# Shaping a nanobody against a bacterial N-acetyltransferase

The target is an N-acetyltransferase from Eubacteriales, possibly a single domain of the protein.

Target sequence: MNFITEPGRIWLPGEDGKVLAEVTFPLDERGVAQIDHTFVDGSLRGQGMAGQLLAALAAHLRSEGIKASPVCSYALSWFQKHPDQQDLLA

Starting nanobody: QVQLVESGGGLVQPGGSLRLSCAASGFTLSDSSMTWVRQAPGKGPEWIAVIFGSEIYYRTDSTKGRFTISRDNAKNTLYLQMTSLKPEDTALYYCAKHEPRRRNLAYRGPGTQVTVSS

The two are predicted to dock like this:
């Protein structure tokens, strides 16, 4: 069991239900996902978790036909490094 | 104000069934990420299931086959149907509400005790 996908949020729970990793992407009035927050707990550092979150988000957006605006700095950088995913940008 | 009140726990024999309820007030359950969590004596909490909208996730396959989370929107009430109960299911069961960008479960109820013993 890996990521939990909810409206506007993909996250990874620890055993106790607390958040170990999270990306939020609330939809604006146009239906565009505003990727405004990424978090990875220090215990997952060095495992590429933030990149895995963004990859999961990109796949989710593509499957739903949703475009995105990268607001947080990690998301901005991630899309710059993944030109093959830039067709998801609004 | 957000309030969560669990009920339906009790003493049950191995193999038995229970349905736990979590009555919510102060917010709409269908708009929130909701979780059932249990804590056995002397152990840390463990999440069982998460529901938000039509999405449901279970922490382990064994609890997925025996435990079912559901929601009644008209009553603003969350449920955990438990079947084939085992002594290792003995725990305090509580529901909790997540808030986006909050690491901890933001709100939780006082819990309802489930004791599985012959």
């Amino acid at each position: 069991m890996n990521f939990i996908t909810e409206p506007g949020r993909i996250w990874l729970p620890g055993e106790d239900g607390k958040v170990l990793a999270e990306v939020t992407f609330p939809l604006d009035e146009r239906g565009v996902a505003q990727i405004d927050h990424t978090f990875v707990d220090g215990s997952l550092r060095g495992q590429g978790m933030a990149g895995q979150l963004l990859a999961a988000l990109a796949a989710h957006l593509r499957s739903e036909g949703i475009k995105a605006s990268p607001v947080c700095s990690y998301a901005l950088s991630w899309f710059q490094k993944h030109p093959d995913q830039q067709d998801l940008l609004a | 104000q957000v309030q969560l009140v669990e009920s339906g726990g009790g003493l049950v024999q191995p193999g038995g069934s229970l349905r736990l309820s979590c009555a919510a007030s102060g917010f709409t359950l269908s708009d929130s990420s909701m979780t059932w969590v249990r804590q056995a004596p002397g152990k840390g909490p463990e999440w069982i299931a998460v529901i938000f909208g039509s999405e449901i996730y279970y922490r382990t396959d064994s609890t997925k086959g025996r435990f079912t989370i559901s929601r009644d929107n008209a009553k603003n009430t969350l449920y955990l149907q438990m079947t084939s109960l085992k002594p290792e299911d003995t725990a305090l069961y509580y529901c909790a509400k997540h808030e986006p960008r909050r690491r901890n479960l933001a709100y939780r109820g006082p819990g309802t005790q489930v004791t599985v013993s012959s």

The site consists mainly of strands and loops. Target I4, P7, W11 and F39 offer nonpolar surface, E6, E15, D16, E22 and D36 carry negative charge, and R9 and K18 carry positive charge. The binder's CDR2 meets the stretch from I4 to P7, its framework meets the segment from P13 to G17, and its CDR3 reaches V19, E22 and D36.

All structures and binding effects here are computed predictions rather than experimental measurements. Numbering is sequential along each chain and follows no antibody scheme. Mutations are always in the binder, and each design is made from and compared with the incumbent, the best design so far.

## 1. E55R/N104D

E55 in CDR2 grazes target T5, and N104 in CDR3 rests against target K18. The design ranks higher and becomes the incumbent. R55 and D104 touch those same partners only lightly, so contacts do not explain the gain. Better charge matching, with D104 near K18, is a possibility.

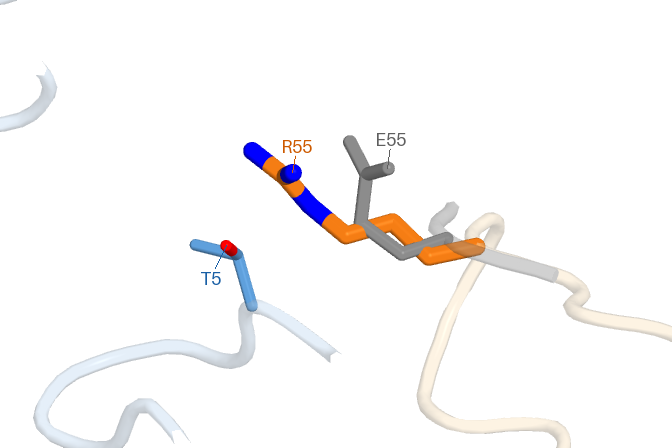
E55R beside target T5, with the old side chain gray, the new one orange and target residues blue. In every panel, a dashed line is a polar contact in that particular model; some don't hold up in repeat predictions, and the text doesn't count them.

## 2. P100L/L105S

In CDR3, P100 lies against target R9, while L105 skims target D16, G17 and K18. The result is a large predicted loss, and neither mutation is kept. The binder cannot be placed reliably. Removing proline may loosen the loop, though the loss of leucine could also matter.

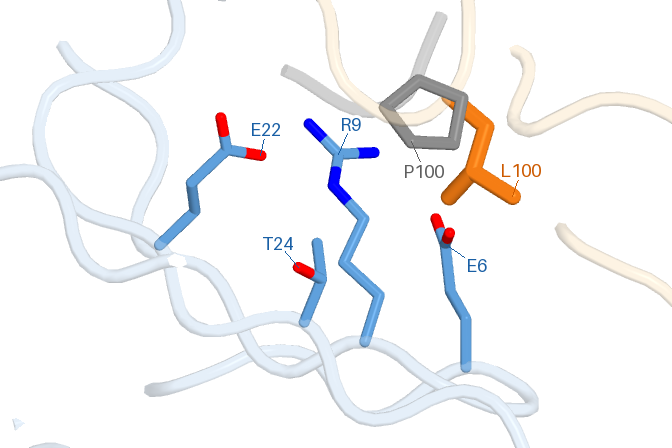
P100L with target E6, R9, E22 and T24.

## 3. R59K/R102L

R59 in CDR2 lies against target E15 and forms a salt bridge with it, while R102 in CDR3 brushes target V19 and E22. This variant is a poorer predicted binder. K59 keeps the bridge without the packing, and L102 grazes only V19. Lost packing or lost positive charge may outweigh a new bridge from binder D104 to target K18.

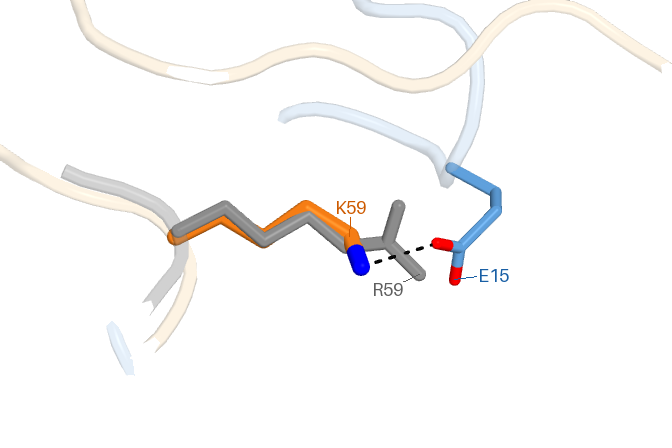
R59K beside target E15.

## 4. F52Y/R103S

F52 in CDR2 covers target E6 and P7. R103 in CDR3 shares a backbone hydrogen bond with target V19 and leans on target F39. The design ranks lower, so the incumbent stands. Both new residues preserve these contacts, leaving the cause unclear, although serine gives up a charge that may suit this acidic surface.

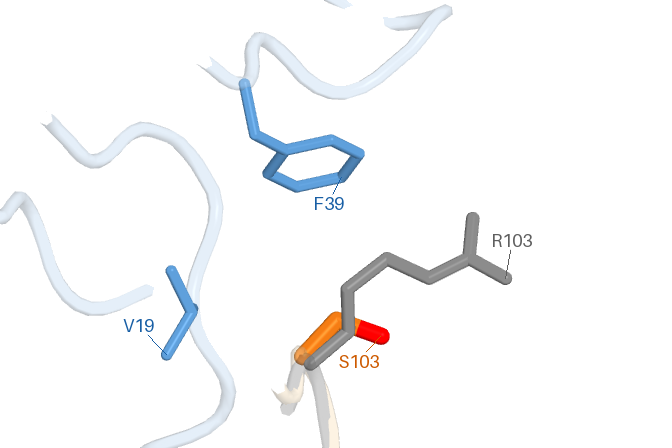
R103S with target V19 and F39.

## 5. Y57H/R101K

Y57 in CDR2 touches target I4 and hydrogen-bonds to the T5 backbone. R101 in CDR3 forms a salt bridge with target D36, contacts H37 and bonds to E22 through its own backbone. The pair brings a predicted gain and is carried forward.

K101 retains arginine's contacts and adds target T24. H57 keeps I4 but loses the hydrogen bond, and binder P100 no longer rests on target R9. Lysine may fit better here, but its contribution is not isolated.

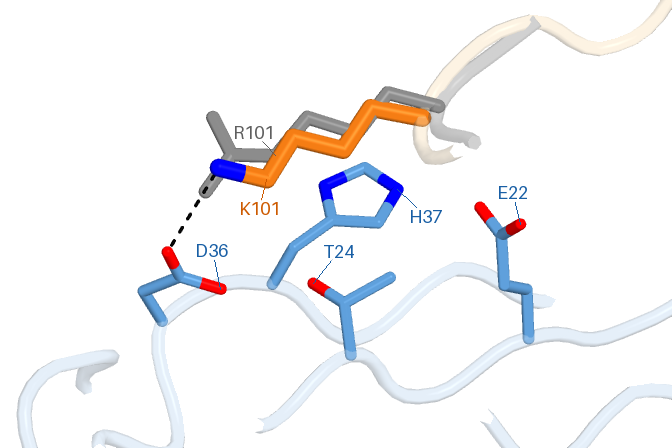
R101K among target E22, T24, D36 and H37.

## 6. H57L/H98W

H57 sits against target I4, and H98 in CDR3 against target W11. This design ranks far lower and is set aside. No dependable binding geometry emerges. Tryptophan may be too bulky beside W11, though L57 could share the blame.

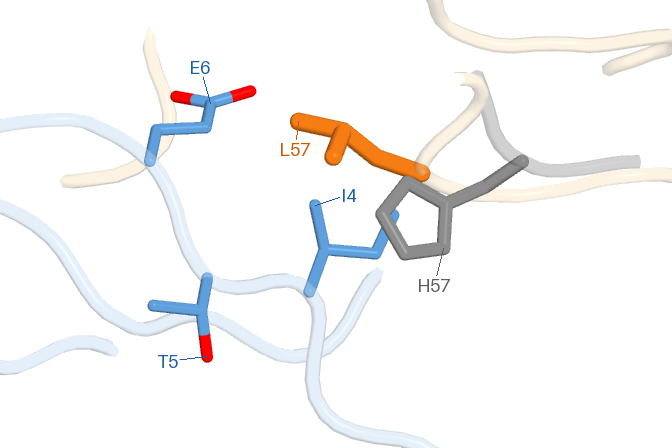
H57L, laid onto the earlier design's pose, with target I4, T5 and E6.

## 7. F52L/R103N

The F52 ring meets target E6 and P7, while R103 engages target V19 and F39. A large predicted loss follows, with the binder's position uncertain. Trading away both a flat ring and a long cationic side chain plausibly weakens two separate parts of the interface.

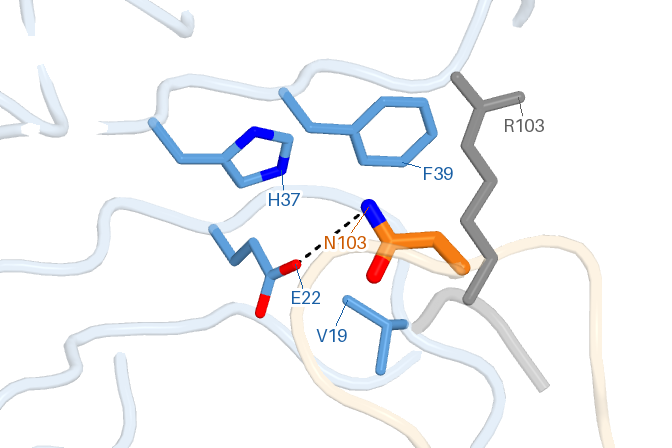
R103N with target V19, E22, H37 and F39.

## 8. F52L/R59G

Within CDR2, F52 lies over target E6 and P7, and R59 against target E15. The variant is a much poorer predicted binder and cannot be positioned with confidence. F52L is shared with design 7, which casts suspicion on losing the ring, but glycine also removes a contacting side chain.

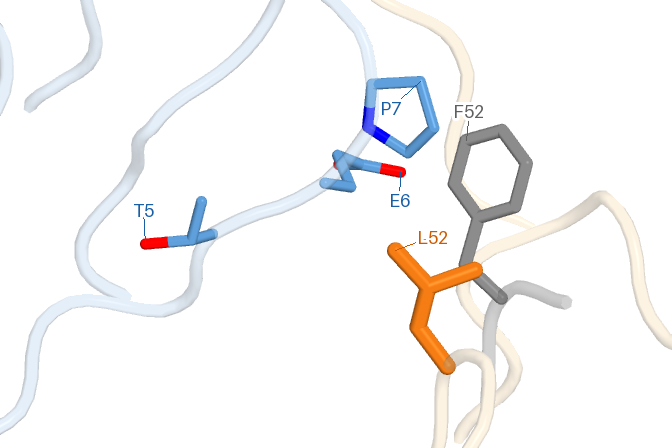
F52L with target T5, E6 and P7.

## 9. S33W/K101N

S33 in CDR1 hydrogen-bonds to target E6, and K101 contacts target E22, T24, D36 and H37. The design falls far below the incumbent, and its modelled complex is unreliable. Tryptophan may crowd a space suited to serine, while neutral asparagine cannot make the D36 salt bridge.

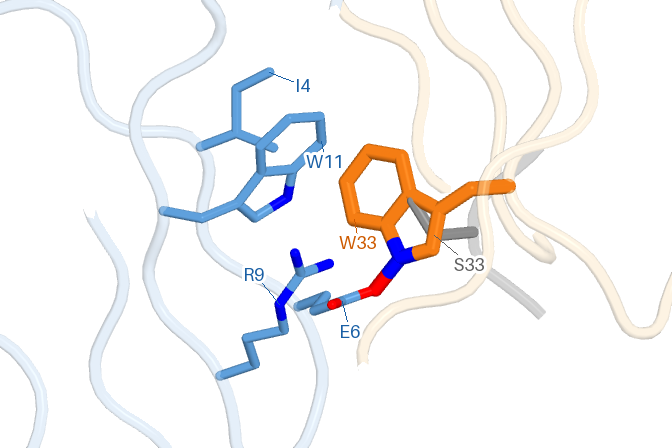
S33W among target I4, E6, R9 and W11.

## 10. E99M/R103K

In CDR3, E99 has only a glancing contact with target R9, whereas R103 bonds to the target V19 backbone and rests on F39. The outcome is a predicted loss. M99 and K103 keep the same contacts, which therefore give no explanation. The acid near R9 or arginine's broad guanidinium group may matter.

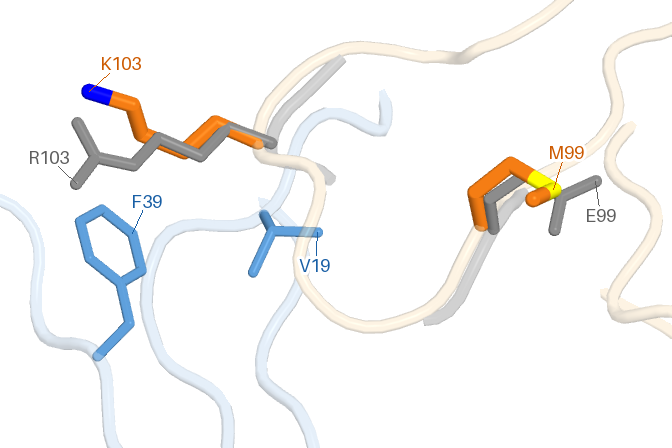
R103K and E99M, with target V19 and F39.

## 11. K101G/R102K

K101 bridges to target D36 and lies along T24 and H37, while R102 skims target V19 and E22. This pair ranks far lower. G101 retains only the backbone bond to E22, and K102 keeps arginine's light contacts. Losing the side chain at 101 is the likelier cause, and an added bridge from binder D104 to target K18 does not compensate.

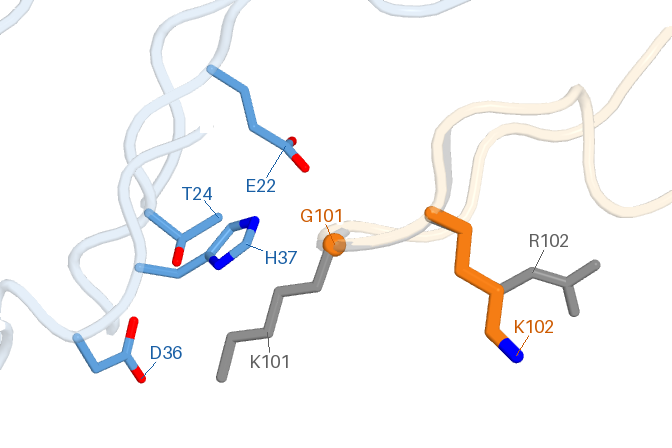
K101G and R102K, with target E22, T24, D36 and H37.

## 12. F52D/H57M

F52 covers target E6 and P7, and H57 meets target I4. The predicted loss is large, and no trustworthy arrangement is found. Aspartate would replace a ring with a negative charge beside E6, a probable penalty, though methionine's effect is unknown.

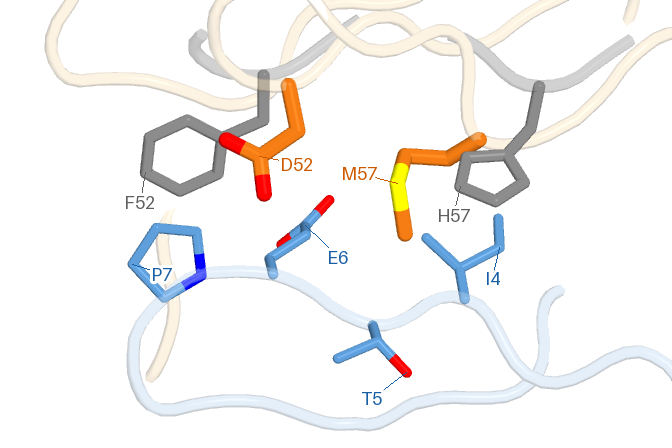
H57M and F52D, laid onto the earlier design's pose, with target I4, T5, E6 and P7.

## 13. H57Y/R103S

H57 touches target I4, and R103 engages target V19 and F39. The design is a much poorer predicted binder. Y57 regains the bond to the target T5 backbone and S103 keeps both partners, but binder E46 now lies close to the like-charged target E15. That repulsion may contribute, and R103S accompanies a loss, as in design 4.

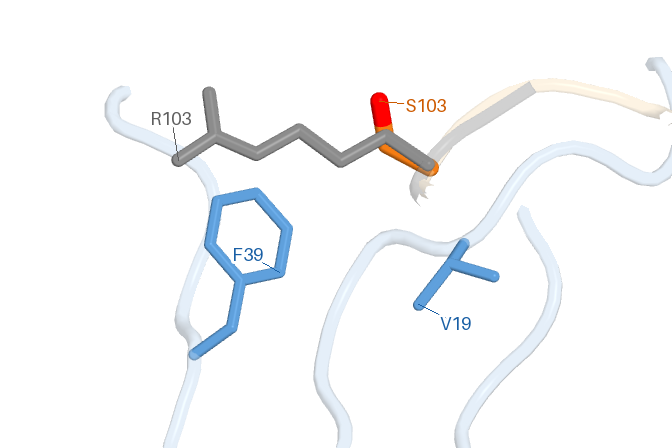
R103S beside target V19 and F39.

## 14. V50W/K101N

V50 in CDR2 nestles against target I4 and W11, and K101 contacts target E22, T24, D36 and H37. The variant ranks far lower, leaving design 5 as the incumbent. W50 adds contact with target E6, but N101 has no steady partner. The loss at 101 probably matters, and tryptophan's bulk may also be costly.

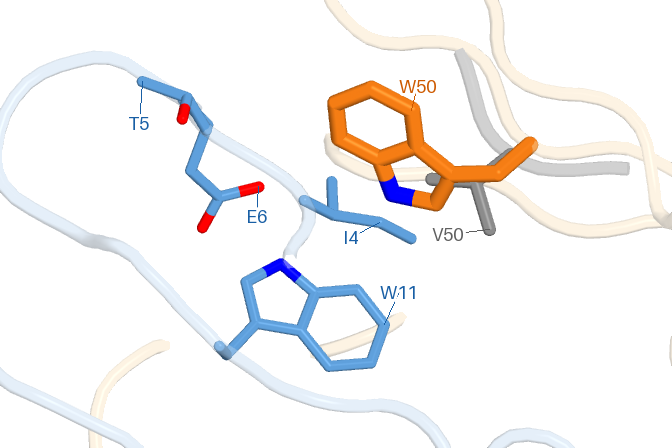
V50W with target I4, T5, E6 and W11.

## 15. F52Y/L105F

F52 rests on target E6 and P7, and L105 now lies against target G17. This is a better predicted binder and becomes the incumbent. Y52 and F105 keep those partners, while binder D104 gains packing and a salt bridge with target K18. Phenylalanine may settle CDR3 against the target loop, although tyrosine could also contribute.

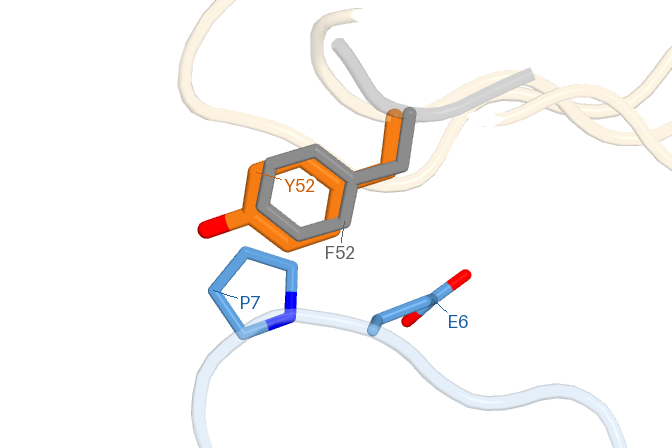
F52Y with target E6 and P7.

## 16. R102N/F105H

R102 brushes target V19 and E22, and F105 sits on target G17. A large predicted loss results. H105 keeps that contact and adds a hydrogen bond to the G17 backbone, but binder D104 loses its packing with target K18. A more polar ring may seat the loop less well, or the charge at 102 may be missed.

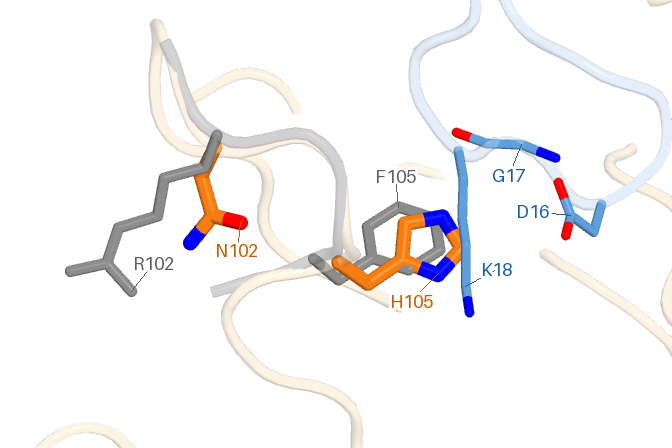
F105H and R102N, with target D16, G17 and K18.

## 17. Y52N/H57F

Y52 spans target E6 and P7, while H57 touches target I4. The design ranks far lower. N52 contacts and hydrogen-bonds to E6 but loses P7, and F57 still meets I4. A ring against P7 seems more valuable than the new bond, consistent with the leucine and aspartate variants.

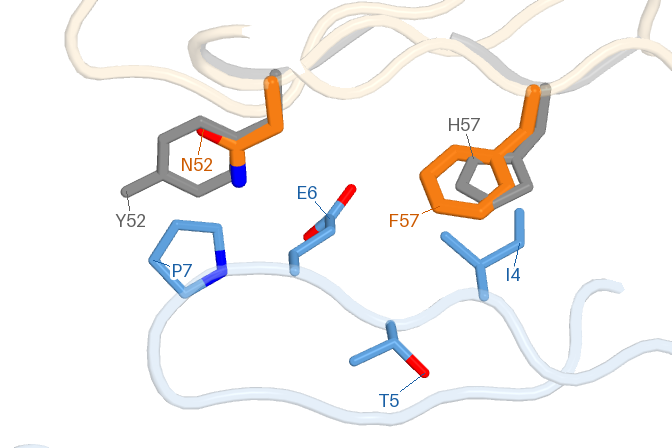
Y52N and H57F, with target I4, T5, E6 and P7.

## 18. R55E/K101G

R55 lightly touches target T5, E6, P7 and H60, and K101 engages target E22, T24, D36 and H37. The variant is a much poorer predicted binder and is dropped. E55 grazes only T5, and G101 keeps only its backbone bond to E22. As in design 11, the missing lysine is the likely cause, perhaps compounded by an acid near E6.

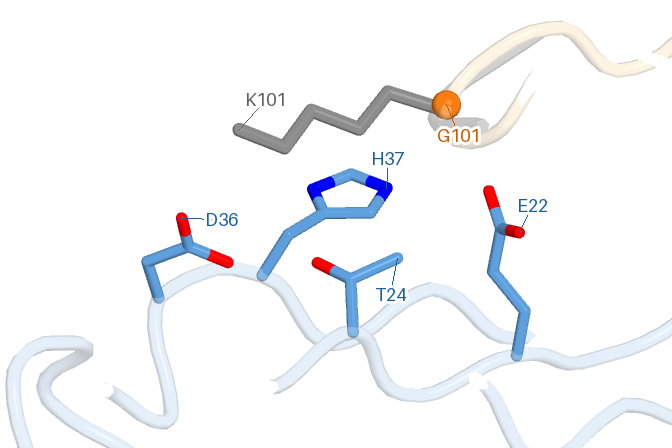
K101G with target E22, T24, D36 and H37.

## What the target wants from a binder

The best overall is design 15, which carries F52Y/E55R/Y57H/R101K/N104D/L105F. It ranks far higher than the start, and its interface is predicted with confidence.

Final sequence: QVQLVESGGGLVQPGGSLRLSCAASGFTLSDSSMTWVRQAPGKGPEWIAVIYGSRIHYRTDSTKGRFTISRDNAKNTLYLQMTSLKPEDTALYYCAKHEPKRRDFAYRGPGTQVTVSS

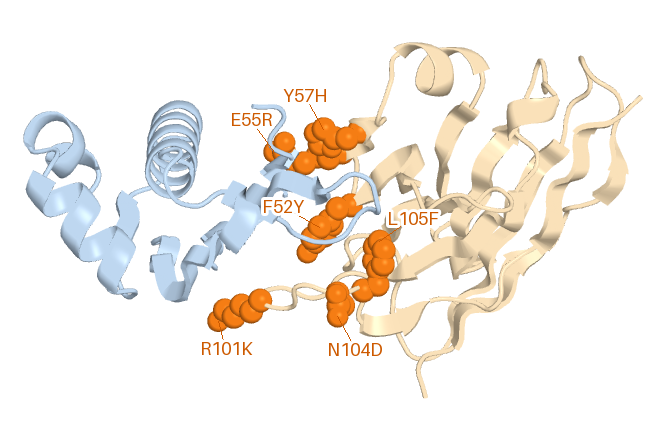
The final complex, with the target pale blue, the binder pale orange and side chains that differ from the start as orange spheres.

Because mutations come in pairs, preferences at single positions are inferences. In CDR3, the predictions favor a long cationic side chain at 101 to reach target D36, and arginines at 102 and 103. They also favor aspartate at 104 beside target K18 and a hydrophobic residue at 105 against target G17.

In CDR2, they favor an aromatic ring at 52 over target E6 and P7, with V50 and H57 against target I4 and arginine at 55. The best design also retains S33 at target E6 and H98 at target W11. Framework P45 and W47, which are never varied, hold the target segment from P13 to G17.

The predictions argue against shortening 101 or 103, removing the ring at 52, or putting tryptophan at 33, 50 or 98. An added hydrogen bond is no assurance of a predicted gain when packing or complementary charge is given up with it.